# An antibody Fv against the toxin RelE

The target is the addiction module toxin RelE from the Patescibacteria group, and the sequence used may be one domain of it.

Target sequence: MIKLFIHSEVIEDIKLCHKKWYQTLGREMPRIRRLLVIDGKMPGEGPIHHIKRSELINKIFHARINLPNENIGKLKGPRIVYIRGELGTLKIVYIGGHKDKRYDDAHYLVEMIEARFDSGRFIDYGEDIDLDGI

Starting Fv: VH: QVQLQESGPGLVKPSETLSLTCAVSGYSISSYGSLGWIRQPPGKGLEWIGSIFPGGRTNYNPSLKSRVTISVDTSKNQFSLKLSSVTAADTAVYYCAGAARGNPYFQNWGQGTLVTVSS VL: QSVLTQPPSVSAAPGQKVTISCSGSSSNIGLNNASWYQQLPGTAPKRLIYDASKRASGIPDRFSGSKSGTSATLGITGLQTGDEADYYCGTVDIKNYDVFGGGTKLEIK

In silico complex, binder last:
Amino acid sequence: MIKLFIHSEVIEDIKLCHKKWYQTLGREMPRIRRLLVIDGKMPGEGPIHHIKRSELINKIFHARINLPNENIGKLKGPRIVYIRGELGTLKIVYIGGHKDKRYDDAHYLVEMIEARFDSGRFIDYGEDIDLDGI
Amino acid sequence: QVQLQESGPGLVKPSETLSLTCAVSGYSISSYGSLGWIRQPPGKGLEWIGSIFPGGRTNYNPSLKSRVTISVDTSKNQFSLKLSSVTAADTAVYYCAGAARGNPYFQNWGQGTLVTVSS
Amino acid sequence: QSVLTQPPSVSAAPGQKVTISCSGSSSNIGLNNASWYQQLPGTAPKRLIYDASKRASGIPDRFSGSKSGTSATLGITGLQTGDEADYYCGTVDIKNYDVFGGGTKLEIK
């Protein structure tokens, strides 16, 4: 089974999503957690390119999050970014999407991912963390 | 070998700004994943003041509110603390510290510098 | 009042063992591993243990760390008079704040 972590800043990312773009995101997070823990990847996972750090090359992925009760187009739905580490670990480093300029600017996104990785401020993402309505 | 060394005035008058610099030698400050300031009032425990992360983001102890500014000068391999509007309660030994990339635990500490707030 | 609760002091004889507890909550130690720092009299803190149980470089194996639920524990065996110091636990909480325990004075008697 996958050991799943979430960066502390992603909690703030989810709050921003609730305020602005994706009101049901936190409600769907238990399903997303189960997918990552059991399957080790999101459906439709794709790589993030242009990573400068050698220890992160080929280790960063993104995917869509399906929000079944929000009427939004698939191209405008939320995105999750995670790092596949060693020894069966995954680290969620960002949640947002194309409505967030931080995601839409490729240079900014890469710098943000690398800074969050370097900080090491990941917490254990267990079932006891409730992100609904935050 | 890696060394962190605090410097600045040892005596600051009430209501003024406490200003300290941490010089890092033997290691690039850009290679840390976070840089922090911690203080210890005489005879008391450690209190985290704040940290600065790659890209310049900062995170400050809410009990110190908006009195804290932490900044980095990569060209001098230094980072600094400013604490405004000091009182006698800000008298402490001030430490700088660094946490390695990918690791949130303070690895390297300076030797500390006593700052006394007194008229 | 410290976010992480430690006993104010512990004492033991040379050669014996001691444990120092660090009680936190679901928002700090429950989510993150702890670190431990030794502060000898008149000196800066030195990291002993990080990531719950990993010894820092140069730290002898008579120092150990563990975590259970929302608590962390530092263990010291084969106590020496040079171990007389203050010991602090630390972690990062859910808000990304660094938090420390109130410190434990170890007396060797």

The site centers on target residues A115 to D124, which run from a helix through a loop into a strand. Around them lie S8, E9 and I11 on another helix, and the loop residues R53 and I129. Binder residues carry the label VH or VL, and all others belong to the target. Numbering is sequential along each chain and follows no antibody scheme. Every structure, and every judgment of whether a change helps or harms binding, is computed rather than measured.

## The VL loops and the target strand

Variant 1, VH N59L with VL L31V/V92I, shows better predicted binding than the starting design. In CDR-L1, VL V31 keeps the leucine's contacts with target I123 and I129 and adds a backbone-to-backbone hydrogen bond with D124, perhaps because a shorter side chain lets the loop approach the strand. In CDR-L3, VL I92 lies against target R121 as the valine did. VH 59 has no stable contact in either form. Elsewhere, VL N96 gains a hydrogen bond to E9, and VH R101 stops packing against target R53. No single change can be credited, and all three carry forward as the current lead.

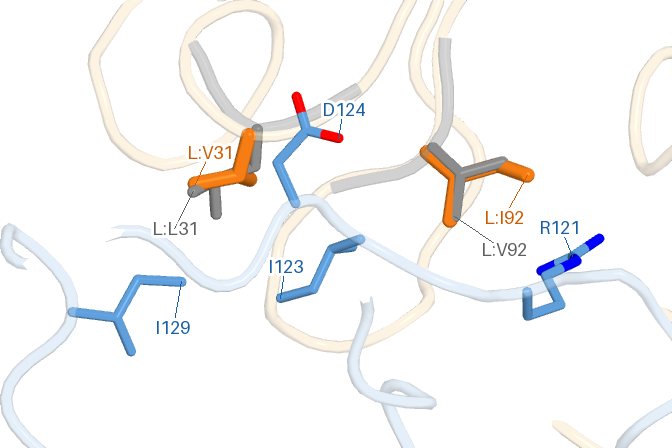
VL L31V/V92I beside target R121, I123, D124 and I129, with old side chains gray, new ones orange and target residues blue. Dashes in these pictures mark polar contacts in a single prediction; some don't hold up in repeat predictions, and the text doesn't count them.

With VH R57I and VL V31L/I92F, variant 2's predicted engagement with the target fades sharply. No reliable complex emerges, so only the old contacts offer clues. Isoleucine cannot replace the salt bridge from VH R57, in CDR-H2, to target E9, and phenylalanine at VL 92 may crowd R121. VL 31 simply returns to its starting residue.

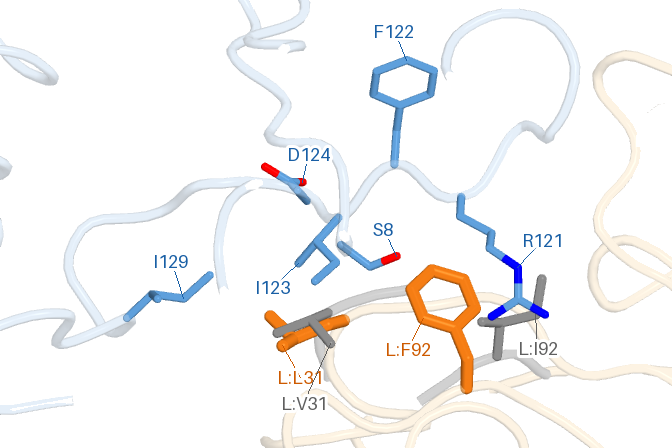
VL V31L/I92F with target S8, R121, I123, D124 and I129.

Variant 3 carries VH G33R and VL N32V; the binder is now expected to bind far less readily than the current lead. Its placement is uncertain. In the lead, VH G33 of CDR-H1 grazes target D118 and S119, while VL N32 rests on I123. An arginine near an aspartate looks attractive, but there may be no room for one where glycine stood.

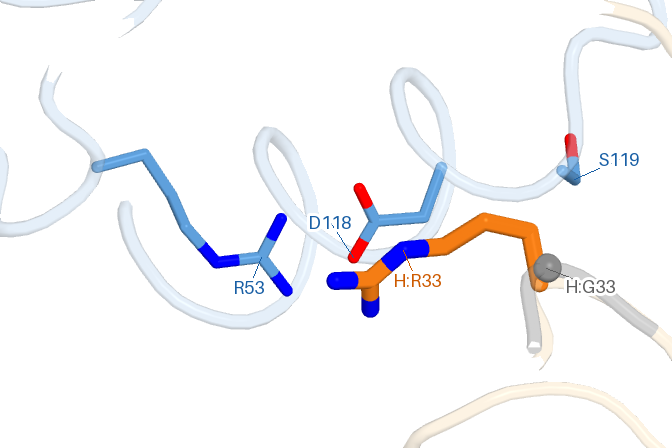
VH G33R, laid onto the earlier design's pose, with target R53, D118 and S119.

## The VH loops and the end of the target helix

The computed binding call for variant 4, VH I29V/S34T, is a gain. Both changes are in CDR-H1. VH 29 makes no lasting contact before or after, and VH T34 brushes target S119 as well as the R121 that serine just reached. The larger shifts are in CDR-H2, where VH P54 now packs against D118 and S119 while VH F53 leaves S119. VL N96 also loses its bond to E9. The benefit may therefore be indirect, through how the loops settle. This variant becomes the current lead.

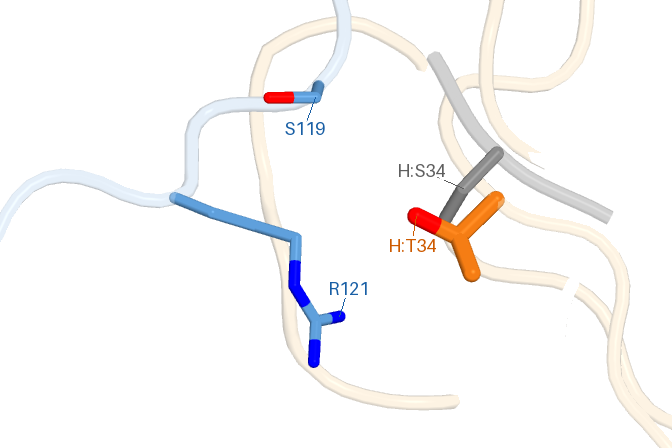
VH S34T beside target S119 and R121.

Given VH P54V/R101V/N103K, variant 5 is expected to fall far short of the current lead. VH V54 keeps target A115 and D118 but loses S119. In CDR-H3, VH V101 still touches D118 but cannot form the arginine's salt bridge, and VH K103 skims S119 and G120 as the asparagine did. Removing a positive charge near target R53 apparently fails to offset the costs, which may include losing proline's rigidity.

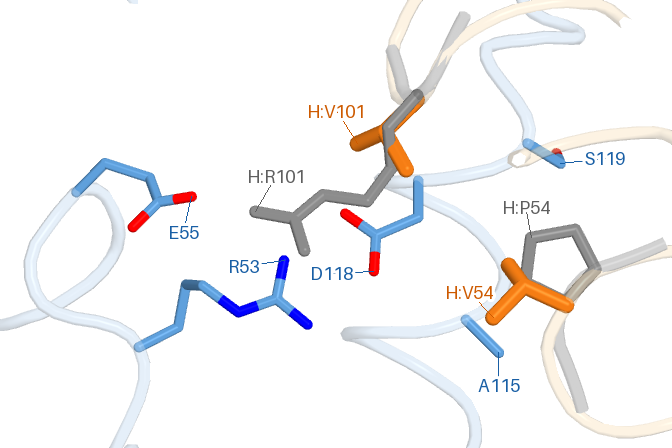
VH P54V/R101V with target R53, A115, D118 and S119.

Variant 6, VH R101K/G102Y with VL N96E, shows poorer predicted binding. VH K101 preserves the salt bridge to target D118. VH Y102 keeps the glycine's backbone bond to D118, packs against F117 and D118, and adds hydrogen bonds to R53, E55 and D118. VL E96 turns a hydrogen bond with R121 into a salt bridge. VH F53 regains S119, while VH P104 comes off R121. The richer contacts do not explain the loss, though burying polar groups or replacing a flexible glycine can carry hidden costs.

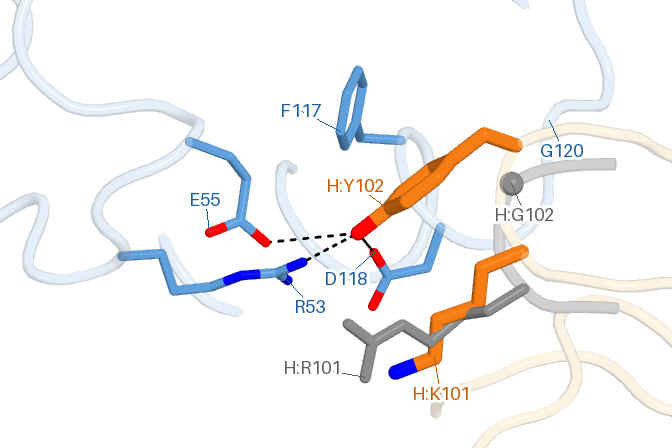
VH R101K/G102Y with target R53, E55, F117 and D118.

## Around target R121 and its flanks

For variant 7, VL I94V/Y97W/D98N, modelled engagement drops steeply. These CDR-L3 changes leave no trustworthy pose. In the current lead, VL I94 packs against target I129, VL Y97 just reaches R121, and VL D98 forms a salt bridge with R121. Neutralizing the aspartate is a plausible cause, but the smaller valine and bulkier tryptophan may contribute.

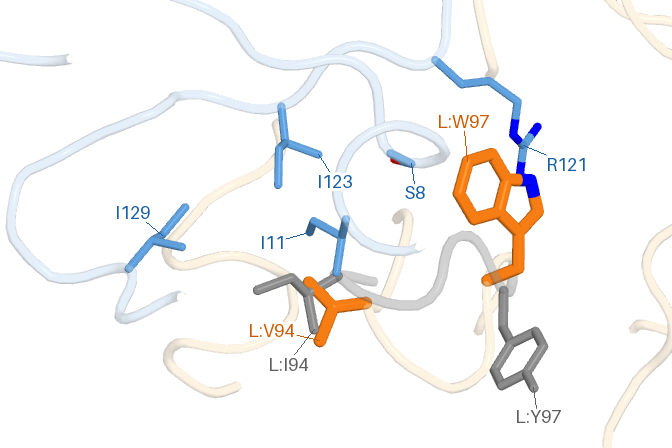
VL I94V/Y97W, laid onto the earlier design's pose, with target I11, R121, I123 and I129.

Variant 8 carries VH G33P/P54E and VL N96Q; the binder is predicted to bind much less readily. It cannot be placed with confidence. Proline constrains the backbone at VH 33, which lay at the edge of target D118. Glutamate at VH 54 brings a negative charge to a position that packed against A115, S119 and the acidic D118. Glutamine lengthens VL 96, which rested on S8 and hydrogen-bonded to R121. Any of these could disturb the fit.

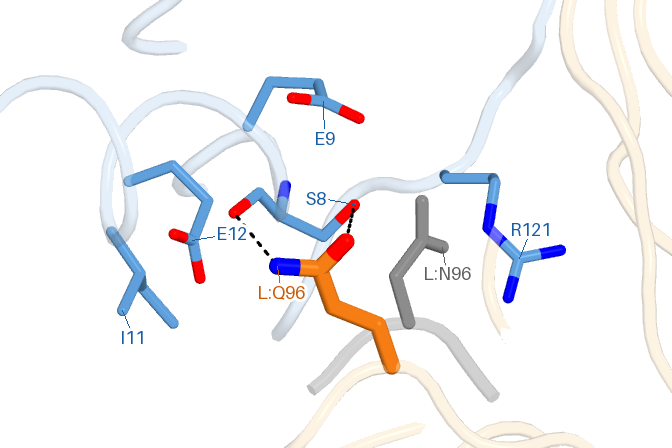
VL N96Q with target S8, E9, I11, E12 and R121.

The predicted call for variant 9, VH P104Y with VL V31R/D98Q, is a large loss. The new contacts are unknown because the complex is too uncertain. Tyrosine replaces a compact proline lying against target G120 and R121, arginine replaces a valine on the hydrophobic I129, and VL 98 again gives up its charge pairing with R121.

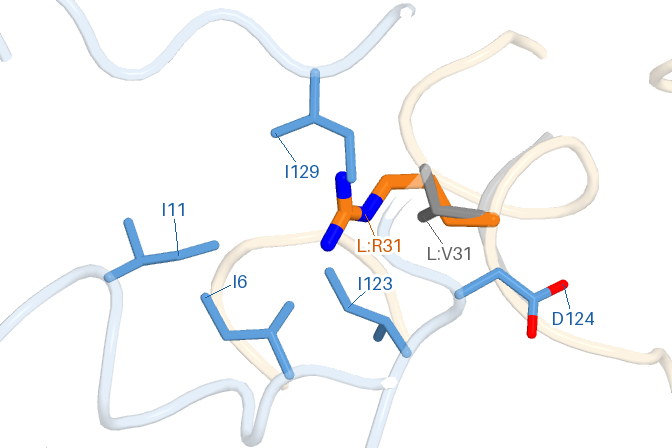
VL V31R, laid onto the earlier design's pose, with target I11, I123, D124 and I129.

Given VH G102Y and VL I94L/N96D, variant 10 is expected to fall short of the current lead. VH Y102 again keeps the backbone bond and packs against target F117 and D118, with a hydrogen bond to E55. VL D96 adds a salt bridge to R121 and a hydrogen bond to S8. VL L94, however, only grazes I11, I123 and I129, whereas isoleucine packed against I129. That looser fit may matter. A tyrosine at VH 102 and an acid at VL 96 have now lost together twice, so their effects remain entangled.

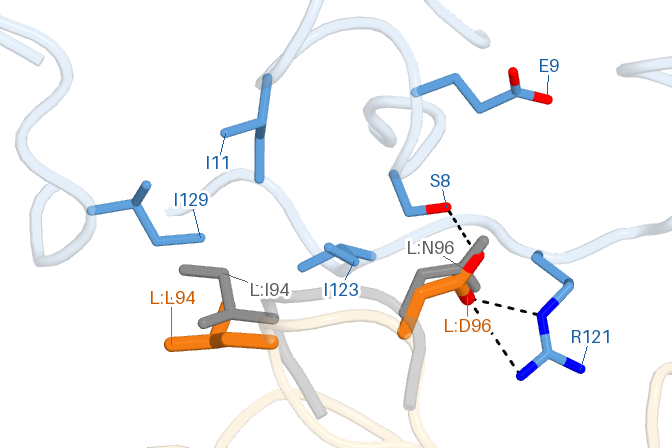
VL I94L/N96D with target S8, I11, R121, I123 and I129.

Variant 11, VH R57I with VL I92F, shows far poorer predicted binding. It repeats variant 2 without the change at VL 31 and likewise yields no dependable pose, so this pair is enough to do the damage. The cause could be the missing salt bridge to target E9, an aromatic ring beside R121, or both.

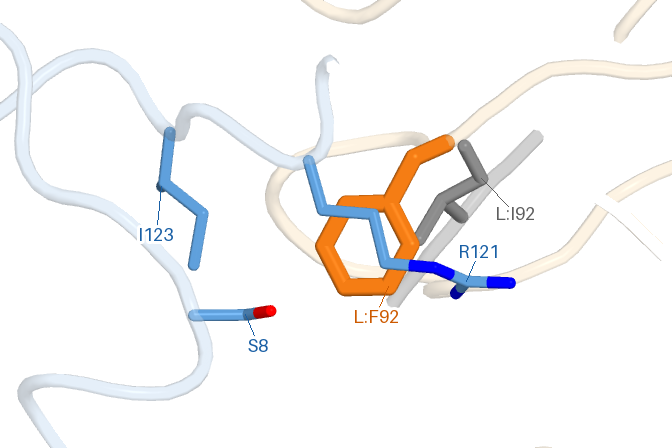
VL I92F beside target S8, R121 and I123.

With VH R57Y and VL V31N/N32L, variant 12's engagement is predicted to weaken greatly. VH Y57 lies against target A115, abandoning the arginine's pairing with E9. VL N31 keeps the backbone bond to D124 but packs against I123 instead of I129, and VL L32 retains only a faint contact with F122. VH P54 also loses D118 and S119, and VL N96 no longer packs against R121. The wider loosening fits a role for VH R57 as an anchor, although the VL changes could share the blame.

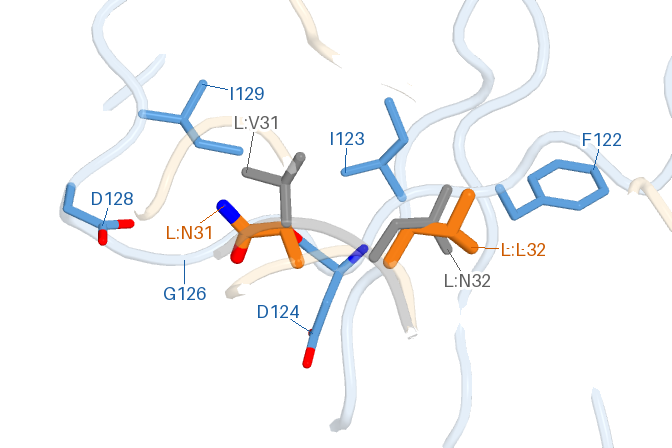
VL V31N/N32L with target F122, I123, D124 and I129.

## Both chains along target D118 to I123

Variant 13 carries VH G33S/F53Q; the binder is now expected to bind far less readily. VH S33 lightly touches target S119 in addition to D118, and VH Q53 still lies against R121, though VL N96 loses its packing there. Such small differences hardly explain so large a drop. Possibly an aromatic face supports the flat end of the arginine better than glutamine can, or VH 33 needs to be glycine.

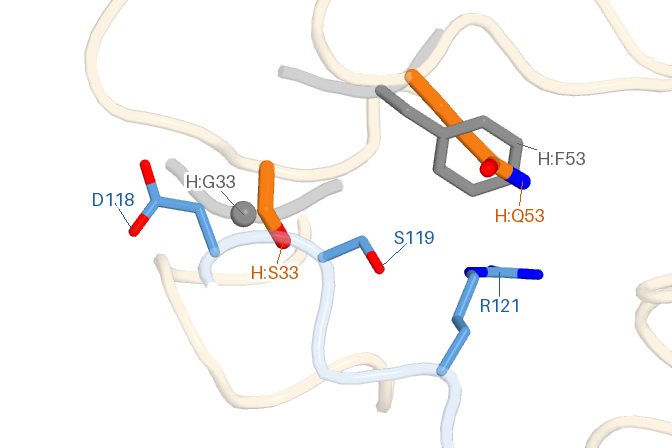
VH G33S/F53Q with target D118, S119 and R121.

The computed call for variant 14, VL I92V/N96G, is a heavy loss. VL V92 still contacts target R121. VL G96 keeps the backbone hydrogen bond to R121 but gives up the asparagine's side-chain bond and its packing against S8 and R121. The binder also adopts a different pose. Trimming two CDR-L3 side chains at once may leave too little support around R121.

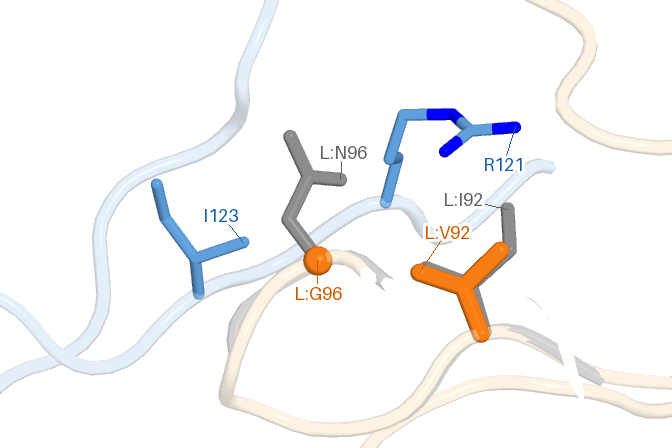
VL I92V/N96G, with the old binder laid onto the new pose, beside target R121 and I123.

Given VH F53Y/R101F and VL D98N, variant 15 is expected to trail the current lead by a wide margin. No convincing complex is found. The changes remove the charges behind two salt bridges, VH R101 to target D118 and VL D98 to R121, and add a hydroxyl to the VH 53 ring that rested on R121. Lost charge pairing is a reasonable but unproven explanation.

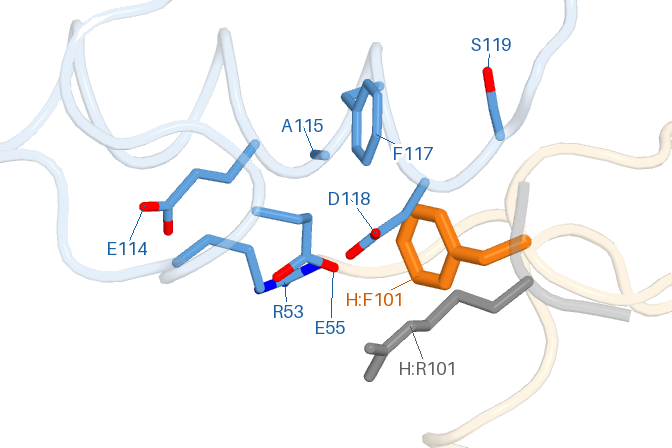
VH R101F, laid onto the earlier design's pose, with target R53, E55, F117 and D118.

Variant 16, VL I29L/N32A/N96G, shows better predicted binding. VL 29 has no stable target contact either way, and VL A32 drops the asparagine's faint contacts with F122 and I123. VL G96 again keeps only its backbone bond to R121. Across the interface, VH T34 gains a hydrogen bond to R121 and VH F53 regains S119, while VH P54 stops packing against D118 and S119, and VH P104 against G120.

The asparagine side chain at VL 96 thus appears dispensable here. The contrast with variant 14 may come from keeping VL I92 or from the accompanying CDR-L1 changes. All three changes pass into the current lead.

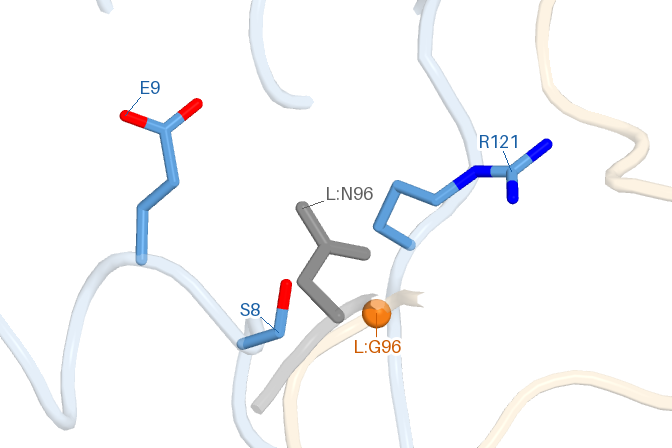
VL N96G beside target S8, E9 and R121.

For variant 17, VH G102R/P104Q with VL D98E, predicted engagement falls far below that of the new lead. There is no reliable pose to inspect. In the lead, VH G102 bonds to the backbone of target D118, and VH P104 lightly touches G120 and R121, so replacing both may reshape CDR-H3. Glutamate preserves the charge at VL 98, but its extra length may not suit the salt bridge to R121.

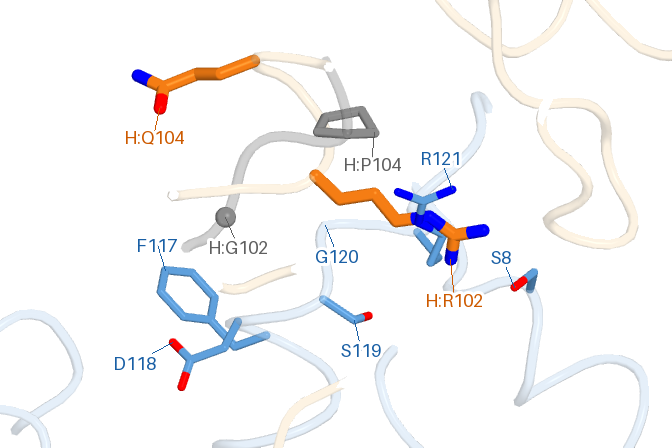
VH G102R/P104Q, laid onto the earlier design's pose, with target F117, D118, G120 and R121.

## The interface as a whole

The best design is variant 16, which carries VH I29V/S34T/N59L and VL I29L/L31V/N32A/V92I/N96G. It is predicted to bind far better than the start, and its interface is modelled with confidence.

Final Fv: VH: QVQLQESGPGLVKPSETLSLTCAVSGYSVSSYGTLGWIRQPPGKGLEWIGSIFPGGRTLYNPSLKSRVTISVDTSKNQFSLKLSSVTAADTAVYYCAGAARGNPYFQNWGQGTLVTVSS VL: QSVLTQPPSVSAAPGQKVTISCSGSSSNLGVANASWYQQLPGTAPKRLIYDASKRASGIPDRFSGSKSGTSATLGITGLQTGDEADYYCGTIDIKGYDVFGGGTKLEIK

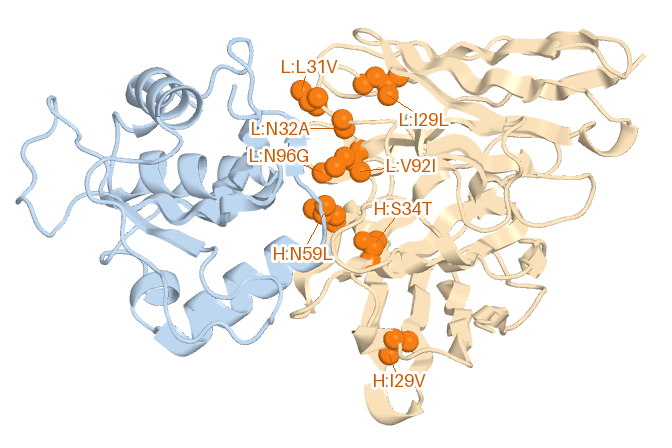
The whole final complex, with the target pale blue, the binder pale orange and side chains that differ from the start as orange spheres.

The predictions favor a binder that surrounds target R121, with aspartate at VL 98 for a salt bridge, phenylalanine at VH 53 and isoleucine at VL 92 for packing, and hydrogen bonds from VH T34 and the backbone of VL G96. They favor arginine at VH 57 opposite E9, and branched aliphatic residues, VL V31 and VL I94, on the hydrophobic patch of I11, I123 and I129. Backbone bonds join VH G102 to D118 and VL V31 to D124, and VH P54 rests on A115. VH R101 packs against D118, although its earlier salt bridge is absent from the final model.

Because changes always come in groups, preferences at single positions remain inferences. The predictions disfavor combinations that replace VH R57 or VL D98, put an aromatic ring at VL 92, or disturb the glycines at VH 33 and 102 and the prolines at VH 54 and 104. They favor conservative or smaller side chains around preserved charge pairs over larger or newly charged ones, even when those add contacts.